Designing a minibinder against a bacterial DUF3467 domain-containing protein

Target sequence: MTMEDKTPQEKAEDQAGQIRWDGSRMRTTYANVCNVSSTREEVALMFGVNKNWHPSQKDLVIELSDRVIINPYAAKRLAILLANTMNEYEKRFGVISLEMPDVTPQ

Starting binder sequence: SEEEYKKRVVASSAKQIRDFVRNLAKNSPGLSAEEFKEKAENFFNGLIFYLVMWQQQGLIPKFSQKDYEYLYDVFMEEVEEQLAQ

This is the structural model for those sequences.
């Protein structure tokens, strides 16, 4: 009779392989800096804030809030994802020119 | 030359500051003055961190104290201008 007898749950199951996002444990952190370091086995993303900077100051004091540890393969995948995301951003909203030496993700 | 490259990086930084602050004002008209200042300061302070870090890593030429003072003045003037709107 009807190919539309499937419930929303059954329709979702027919779409095997889709990503489902569970954000129930996600925390939101505000950051204006990210520093990156690595060892052979780990890449650390360290997020934080630079606050209240004035040119008379001798030092930058960065208040670090979060360290995320991922393996080097995951870090390389993230770099590609971020580059693609920013490419699409620039298509929509304009080029962000940083005047940096050519740095190409590998 | 290295001095010419530095001048381009400083000019690009100034442009980033103006563009960000102007777009923040244009695209978020419902922000209070305090919220606007906070978001603009967050951007500016983040930019300063990356400029310092990239200089230390040798990715861009070192800025003089006058270069930093110029960028600070650009930021303060642009924020003041947008708040006066």
């Amino acid at each position: 009779m009807t190919m539309e007898d499937k419930t929303p749950q059954e329709k979702a199951e027919d779409q095997a392989g889709q990503i489902r996002w569970d954000g129930s444990r996600m925390r939101t952190t505000y950051a204006n800096v990210c520093n990156v370091s690595s060892t052979r086995e780990e890449v650390a993303l360290m997020f934080g804030v630079n606050k209240n900077w004035h040119p008379s100051q001798k030092d930058l004091v960065i208040e670090l809030s979060d360290r995320v540890i991922i393996n080097p393969y995951a870090a390389k995948r993230l770099a590609i994802l971020l580059a693609n995301t920013m490419n699409e951003y620039e298509k929509r909203f304009g080029v962000i020119s940083l005047e940096m030496p050519d740095v190409t993700p590998q | 030359s290295e001095e010419e490259y530095k001048k381009r990086v400083v000019a690009s930084s100034a442009k980033q500051i103006r563009d960000f602050v102007r777009n923040l004002a244009k695209n978020s008209p419902g922000l209070s003055a305090e919220e606007f200042k906070e978001k603009a300061e967050n951007f500016f302070n983040g930019l300063i961190f990356y400029l310092v870090m990239w200089q230390q890593q040798g990715l861009i030429p070192k800025f003089s104290q006058k270069d930093y003072e110029y960028l600070y003045d650009v930021f303060m003037e642009e924020v003041e201008e947008q708040l006066a709107q």

Every structure and outcome here is a computed prediction, with no binding measurements behind it.

1. The first variant changes binder asparagine 45 to aspartate, valine 52 to tyrosine and methionine 53 to isoleucine, all in helix 2. Asn45 contacts target Asn50 and Lys51, Val52 rests on target Leu60, and Met53 grazes target Asn35. Predicted affinity increases, and this becomes the reference. Asp45 keeps the old contacts and adds hydrogen bonds to the backbone of target Asn52 and Trp53, while the other two keep their partners. A carboxylate suits a loop's exposed NH groups, which may explain the gain, though no change is tested alone.

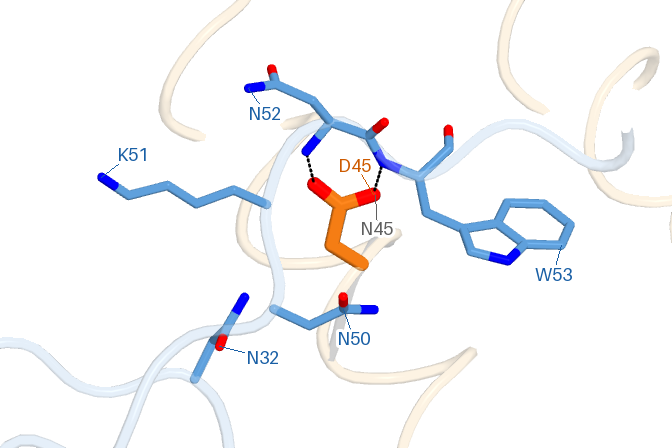
Asparagine 45 to aspartate beside target Asn50 to Trp53, with the old side chain gray, the new one orange and target residues blue. Only one of the repeated predictions is pictured each time, with dashes for its possible hydrogen bonds; the text goes by what most predictions agree on, which may be fewer bonds.

2. Binder phenylalanine 49 and glutamate 69 both go to arginine. Phe49 covers target Val33, Cys34, Asn35, Leu60 and Ile62, and Glu69, in helix 3, touches target Pro55. Predicted affinity decreases sharply. Arg69 still reaches the proline, but Arg49 loses target Cys34 and Asn35. Putting a charge on this largely hydrophobic patch is probably costly.

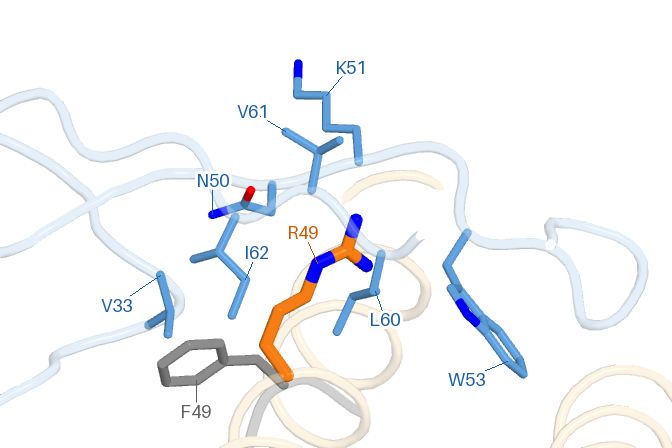
Phenylalanine 49 to arginine, with target Val33, Leu60 and Ile62.

3. Next come binder asparagine 42 to histidine and phenylalanine 49 to aspartate. Asn42 touches target Tyr30 and hydrogen-bonds through backbone to target Asn32; Phe49 fills the hydrophobic patch. The pair is predicted to destabilize the complex greatly. His42 keeps the backbone bond. Asp49 bonds to target Asn50 but loses Cys34, Asn35 and Leu60, so the patch seems to disfavor either charge.

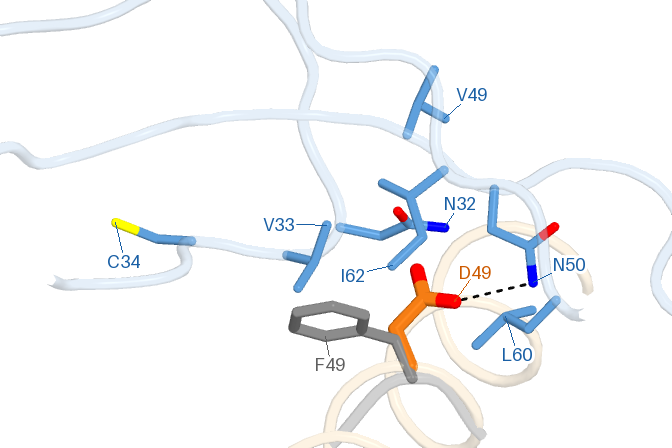
Phenylalanine 49 to aspartate, with target Val33, Asn50, Leu60 and Ile62.

4. This variant changes binder isoleucine 48 to tryptophan and tyrosine 72 to asparagine. Both lie against target Trp53, and Tyr72 also spans target His54 and Pro55. Predicted affinity drops steeply. Trp48 keeps its partner, but Asn72 reaches only the proline, and binder Phe44 and Asp45 lose their contacts with target Trp53. The pocket around that tryptophan is probably distorted.

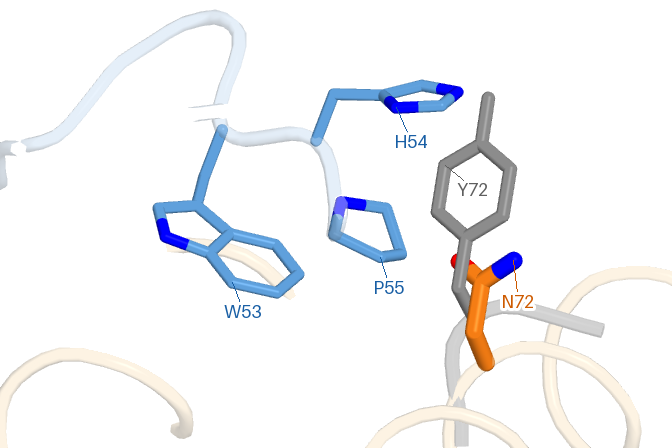
Tyrosine 72 to asparagine, with target Trp53, His54 and Pro55.

5. Binder isoleucine 48 goes to alanine, tyrosine 68 to valine and tyrosine 72 to phenylalanine. All three help enclose target Trp53. Predicted affinity decreases. Ala48 and Val68 still touch the tryptophan, but Phe72 does not. Smaller side chains likely leave it less snugly buried.

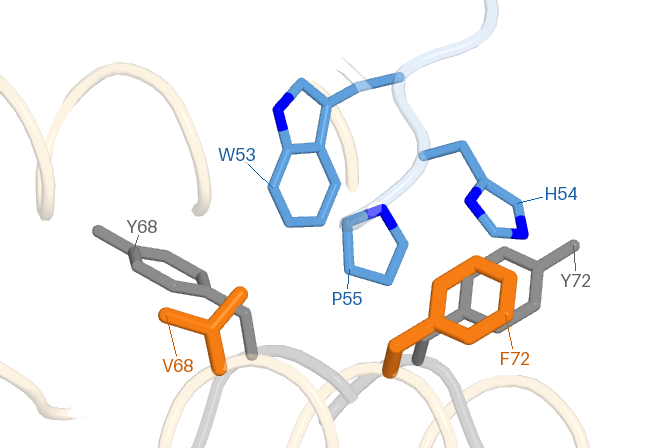
Tyrosine 72 to phenylalanine and tyrosine 68 to valine, with target Trp53, His54 and Pro55.

6. The changes are binder asparagine 42 to glycine, beside target Tyr30 and Asn32, and phenylalanine 49 to tyrosine, on the hydrophobic patch. They are predicted to stabilize the complex, and both enter the new reference. Gly42 gives up target Tyr30 but keeps its backbone bond. Tyr49 loses target Asn35, still covers the patch and hydrogen-bonds to the backbone of target Cys34. Binder Tyr52 also gains a bond to the backbone of target Lys58. Adding a hydroxyl while keeping the ring plausibly helps, although the glycine may contribute.

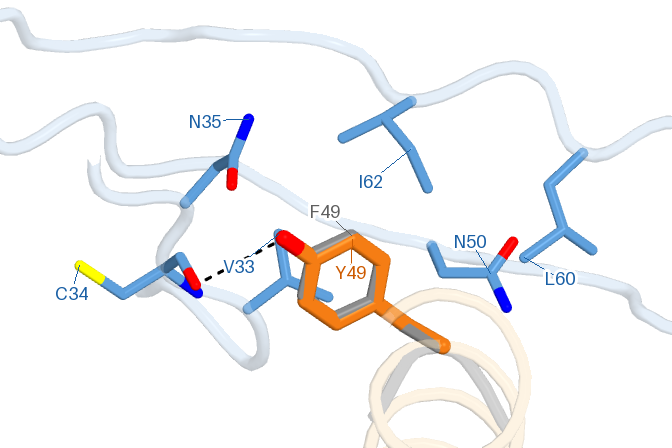
Phenylalanine 49 to tyrosine, with target Val33, Cys34, Leu60 and Ile62.

7. Binder tyrosine 49, bonded to target Cys34, goes to lysine, and tryptophan 54, resting on target Met100, goes to histidine. Predicted affinity falls heavily, and no reliable bound structure emerges. Making two hydrophobic contacts more polar is a possible cause, but there are no trustworthy contacts to check.

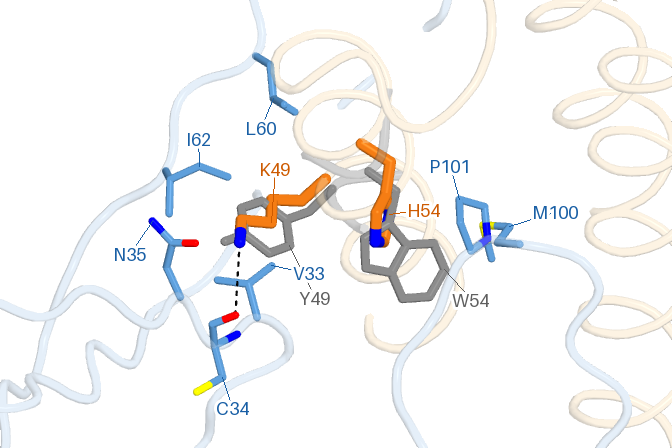
Tyrosine 49 to lysine and tryptophan 54 to histidine, with target Val33, Cys34, Leu60, Ile62 and Met100.

8. This one combines binder phenylalanine 44 to tyrosine, tyrosine 49 to leucine and tyrosine 72 to phenylalanine. Phe44 and Tyr72 flank target Trp53, while Tyr49 sits on the patch. The variant is predicted to destabilize the complex severely. Its placement on the target is too uncertain to show which change matters.

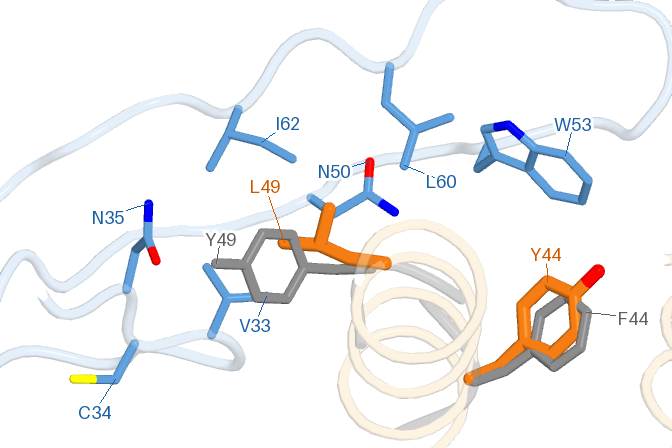
Tyrosine 49 to leucine and phenylalanine 44 to tyrosine, with target Val33, Trp53, Leu60 and Ile62.

9. Binder valine 9 goes to alanine and tyrosine 50 to methionine. Val9, in helix 1, only brushes target Glu99; Tyr50 leans on target Val33 and bonds to the Cys34 backbone. A large decrease in predicted affinity follows. Met50 finds no stable partner, and binder Tyr5 and Ser12 lose backbone bonds to target Glu99 and Ser97. Methionine offers neither ring nor hydroxyl, which probably loosens the hold on the strand.

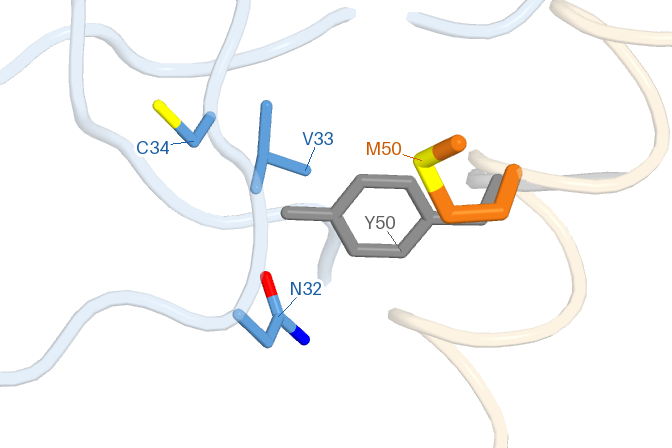
Tyrosine 50 to methionine, with target Asn32, Val33 and Cys34.

10. Here binder tyrosine 50 goes to threonine, glutamine 65 to valine and tyrosine 72 to arginine. Tyr50 and Gln65 bond to the backbone of target Cys34 and Pro55 respectively, and Tyr72 covers target Trp53 to Pro55. Predicted affinity decreases greatly. Thr50 makes no lasting contact, Val65 only packs against the proline, and Arg72 just skims target His54. The strand and loop sites likely both suffer.

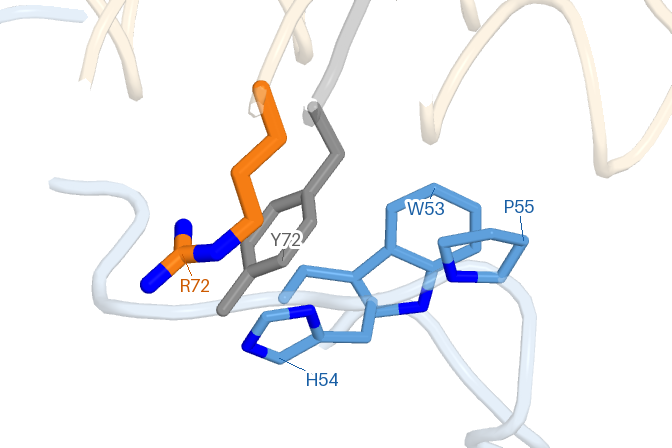
Tyrosine 72 to arginine, with target Trp53, His54 and Pro55.

11. The changes are binder valine 9 to proline, serine 12 to glutamine and tyrosine 49 to leucine. Val9 is near target Glu99, Ser12 bonds to the backbone of target Ser97, and Tyr49 to that of target Cys34. Together they are predicted to destabilize the complex strongly. Both bonds disappear, as does the salt bridge from binder Arg8 to target Glu99. Proline may distort helix 1, and leucine has no hydroxyl to offer.

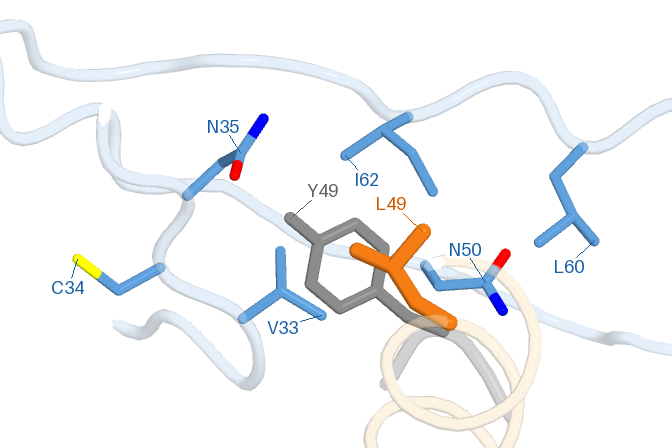
Tyrosine 49 to leucine, with target Val33, Cys34, Leu60 and Ile62.

12. Binder serine 12, bonded to target Ser97, goes to asparagine, and glycine 46, at the edge of target Asn32 and Val33, goes to serine. Predicted affinity is essentially unchanged, so the reference stays. Asn12 keeps the bond and Ser46 adds one to the backbone of target Asn32, but binder Tyr52 loses its bond to target Lys58. Gains and losses may cancel.

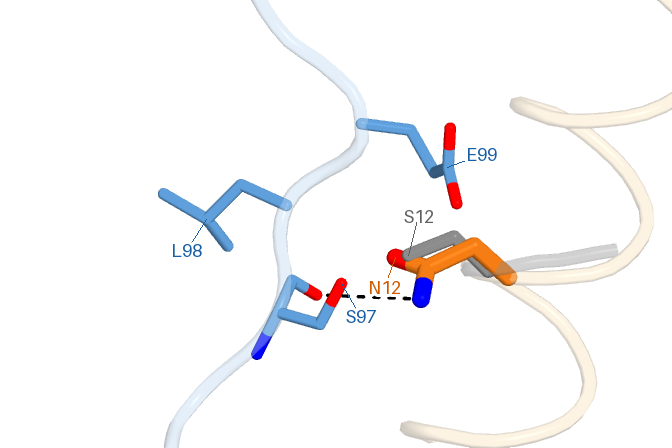
Serine 12 to asparagine, with target Ser97, Leu98 and Glu99.

13. This variant changes binder aspartate 45 to leucine, tyrosine 50 to phenylalanine and glutamate 69 to aspartate. Asp45 bonds to the backbone of target Asn52 and Trp53, Tyr50 to that of target Cys34, and Glu69 touches target Pro55. Predicted affinity decreases. Leu45 and Phe50 still pack against the target but lose those bonds, and Asp69 hardly reaches the proline. Packing alone apparently cannot replace the polar contacts.

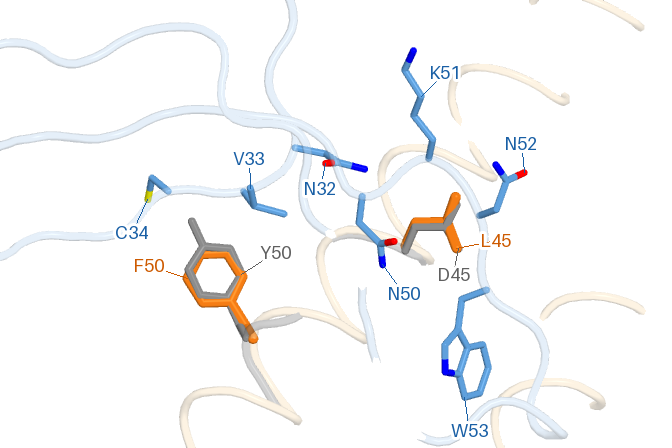
Aspartate 45 to leucine and tyrosine 50 to phenylalanine, with target Val33, Cys34 and Asn50 to Trp53.

14. Binder aspartate 45, which holds the target loop from Asn50 to Trp53, goes to glutamine. Tyrosine 52, on target Leu60 and bonded to Lys58, goes to leucine. Predicted affinity is much lower. Gln45 bonds to target Asn50 and Trp53 but not Asn52, Leu52 loses the Lys58 bond, and binder Tyr72 leaves target Trp53. The loop may fit a short carboxylate better, though the lost tyrosine could matter as much.

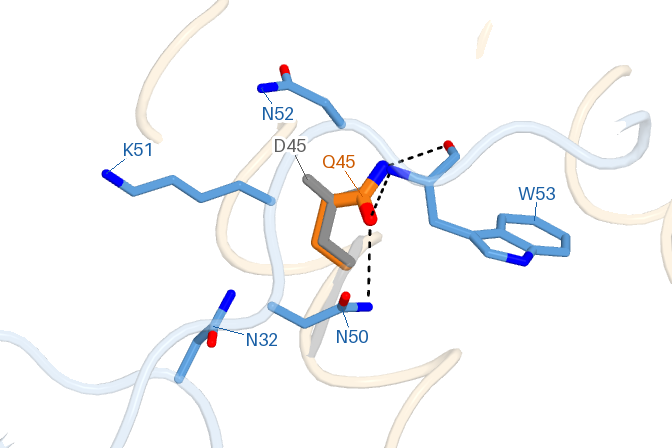
Aspartate 45 to glutamine, with target Asn50 to Trp53.

15. Next are binder tyrosine 5 to histidine, serine 12 to proline and tyrosine 49 to methionine. These residues bond to the backbone of target Glu99, Ser97 and Cys34 respectively. The variant is predicted to destabilize the complex greatly, and no dependable binding mode is found. A proline within helix 1 and the missing ring at binder position 49 are both suspects.

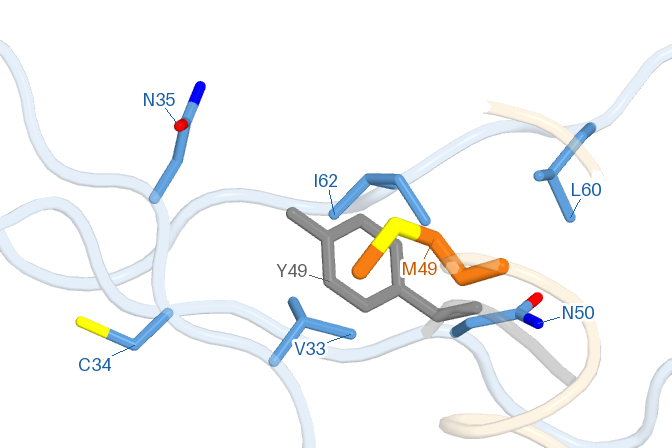
Tyrosine 49 to methionine, with target Val33, Cys34, Leu60 and Ile62.

16. Binder tyrosine 49 goes to isoleucine, tryptophan 54 to phenylalanine and tyrosine 68 to phenylalanine. They sit on the target's hydrophobic patch, Met100 and Trp53 respectively. Predicted affinity decreases sharply. Both phenylalanines keep their partners, while Ile49 loses target Cys34 and binder Tyr52 loses its bond to target Lys58. Hydrophobicity alone seems insufficient at position 49.

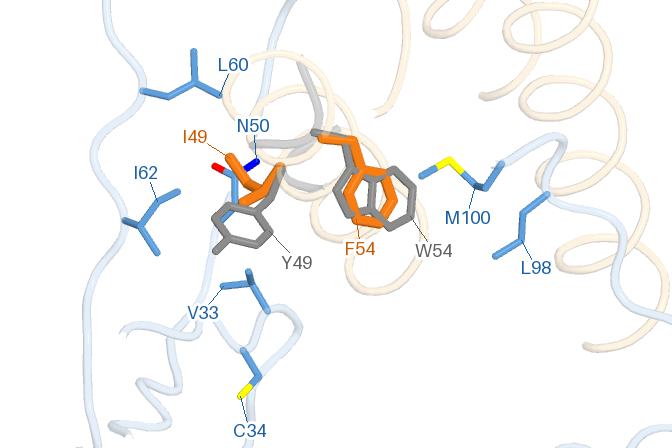
Tyrosine 49 to isoleucine and tryptophan 54 to phenylalanine, with target Val33, Cys34, Leu60, Ile62 and Met100.

17. This variant changes binder tyrosine 5 to glutamate, tyrosine 49 to leucine and tyrosine 52 to tryptophan. The tyrosines bond to the backbone of target Glu99, Cys34 and Lys58 respectively. Predicted affinity falls a long way. All three bonds vanish, although Leu49 and Trp52 still touch target Leu60. Glu5 now lies against target Pro101, perhaps repelled by Glu99.

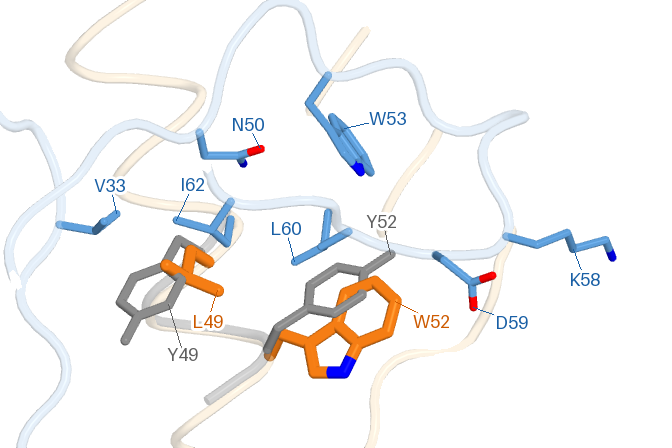
Tyrosine 49 to leucine and tyrosine 52 to tryptophan, with target Val33, Lys58, Leu60 and Ile62.

The best design is variant 6, which has a confidently modelled interface and higher predicted affinity than the start. It carries Gly42, Asp45, Tyr49, Tyr52 and Ile53.

Final binder sequence: SEEEYKKRVVASSAKQIRDFVRNLAKNSPGLSAEEFKEKAEGFFDGLIYYLYIWQQQGLIPKFSQKDYEYLYDVFMEEVEEQLAQ

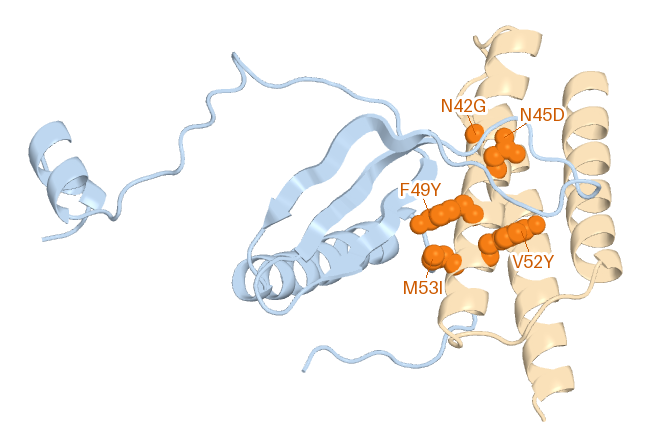
The final complex, with the target pale blue, the binder pale orange and side chains that differ from the start as orange spheres.

Since the changes came in groups, each position's preference is an inference. The predictions favor side chains that pack against this target while hydrogen-bonding to its exposed backbone. Binder position 49 wants an aromatic ring, preferably tyrosine, over target Val33, Leu60 and Ile62. Tyrosines at binder positions 50 and 52 bond to target Cys34 and Lys58, and aspartate at 45 suits the loop backbone at target Asn52 and Trp53.

The predictions also favor enclosing target Trp53 with binder Phe44, Ile48, Tyr68 and Tyr72, and keeping binder Trp54 on target Met100. In helix 1, Tyr5, Arg8 and a small polar residue at 12 hold target Ser97 to Glu99. They argue against charged or aliphatic residues at binder position 49, removing the tyrosine hydroxyls that reach backbone, shrinking the tryptophan pocket's lining, and putting proline in helix 1.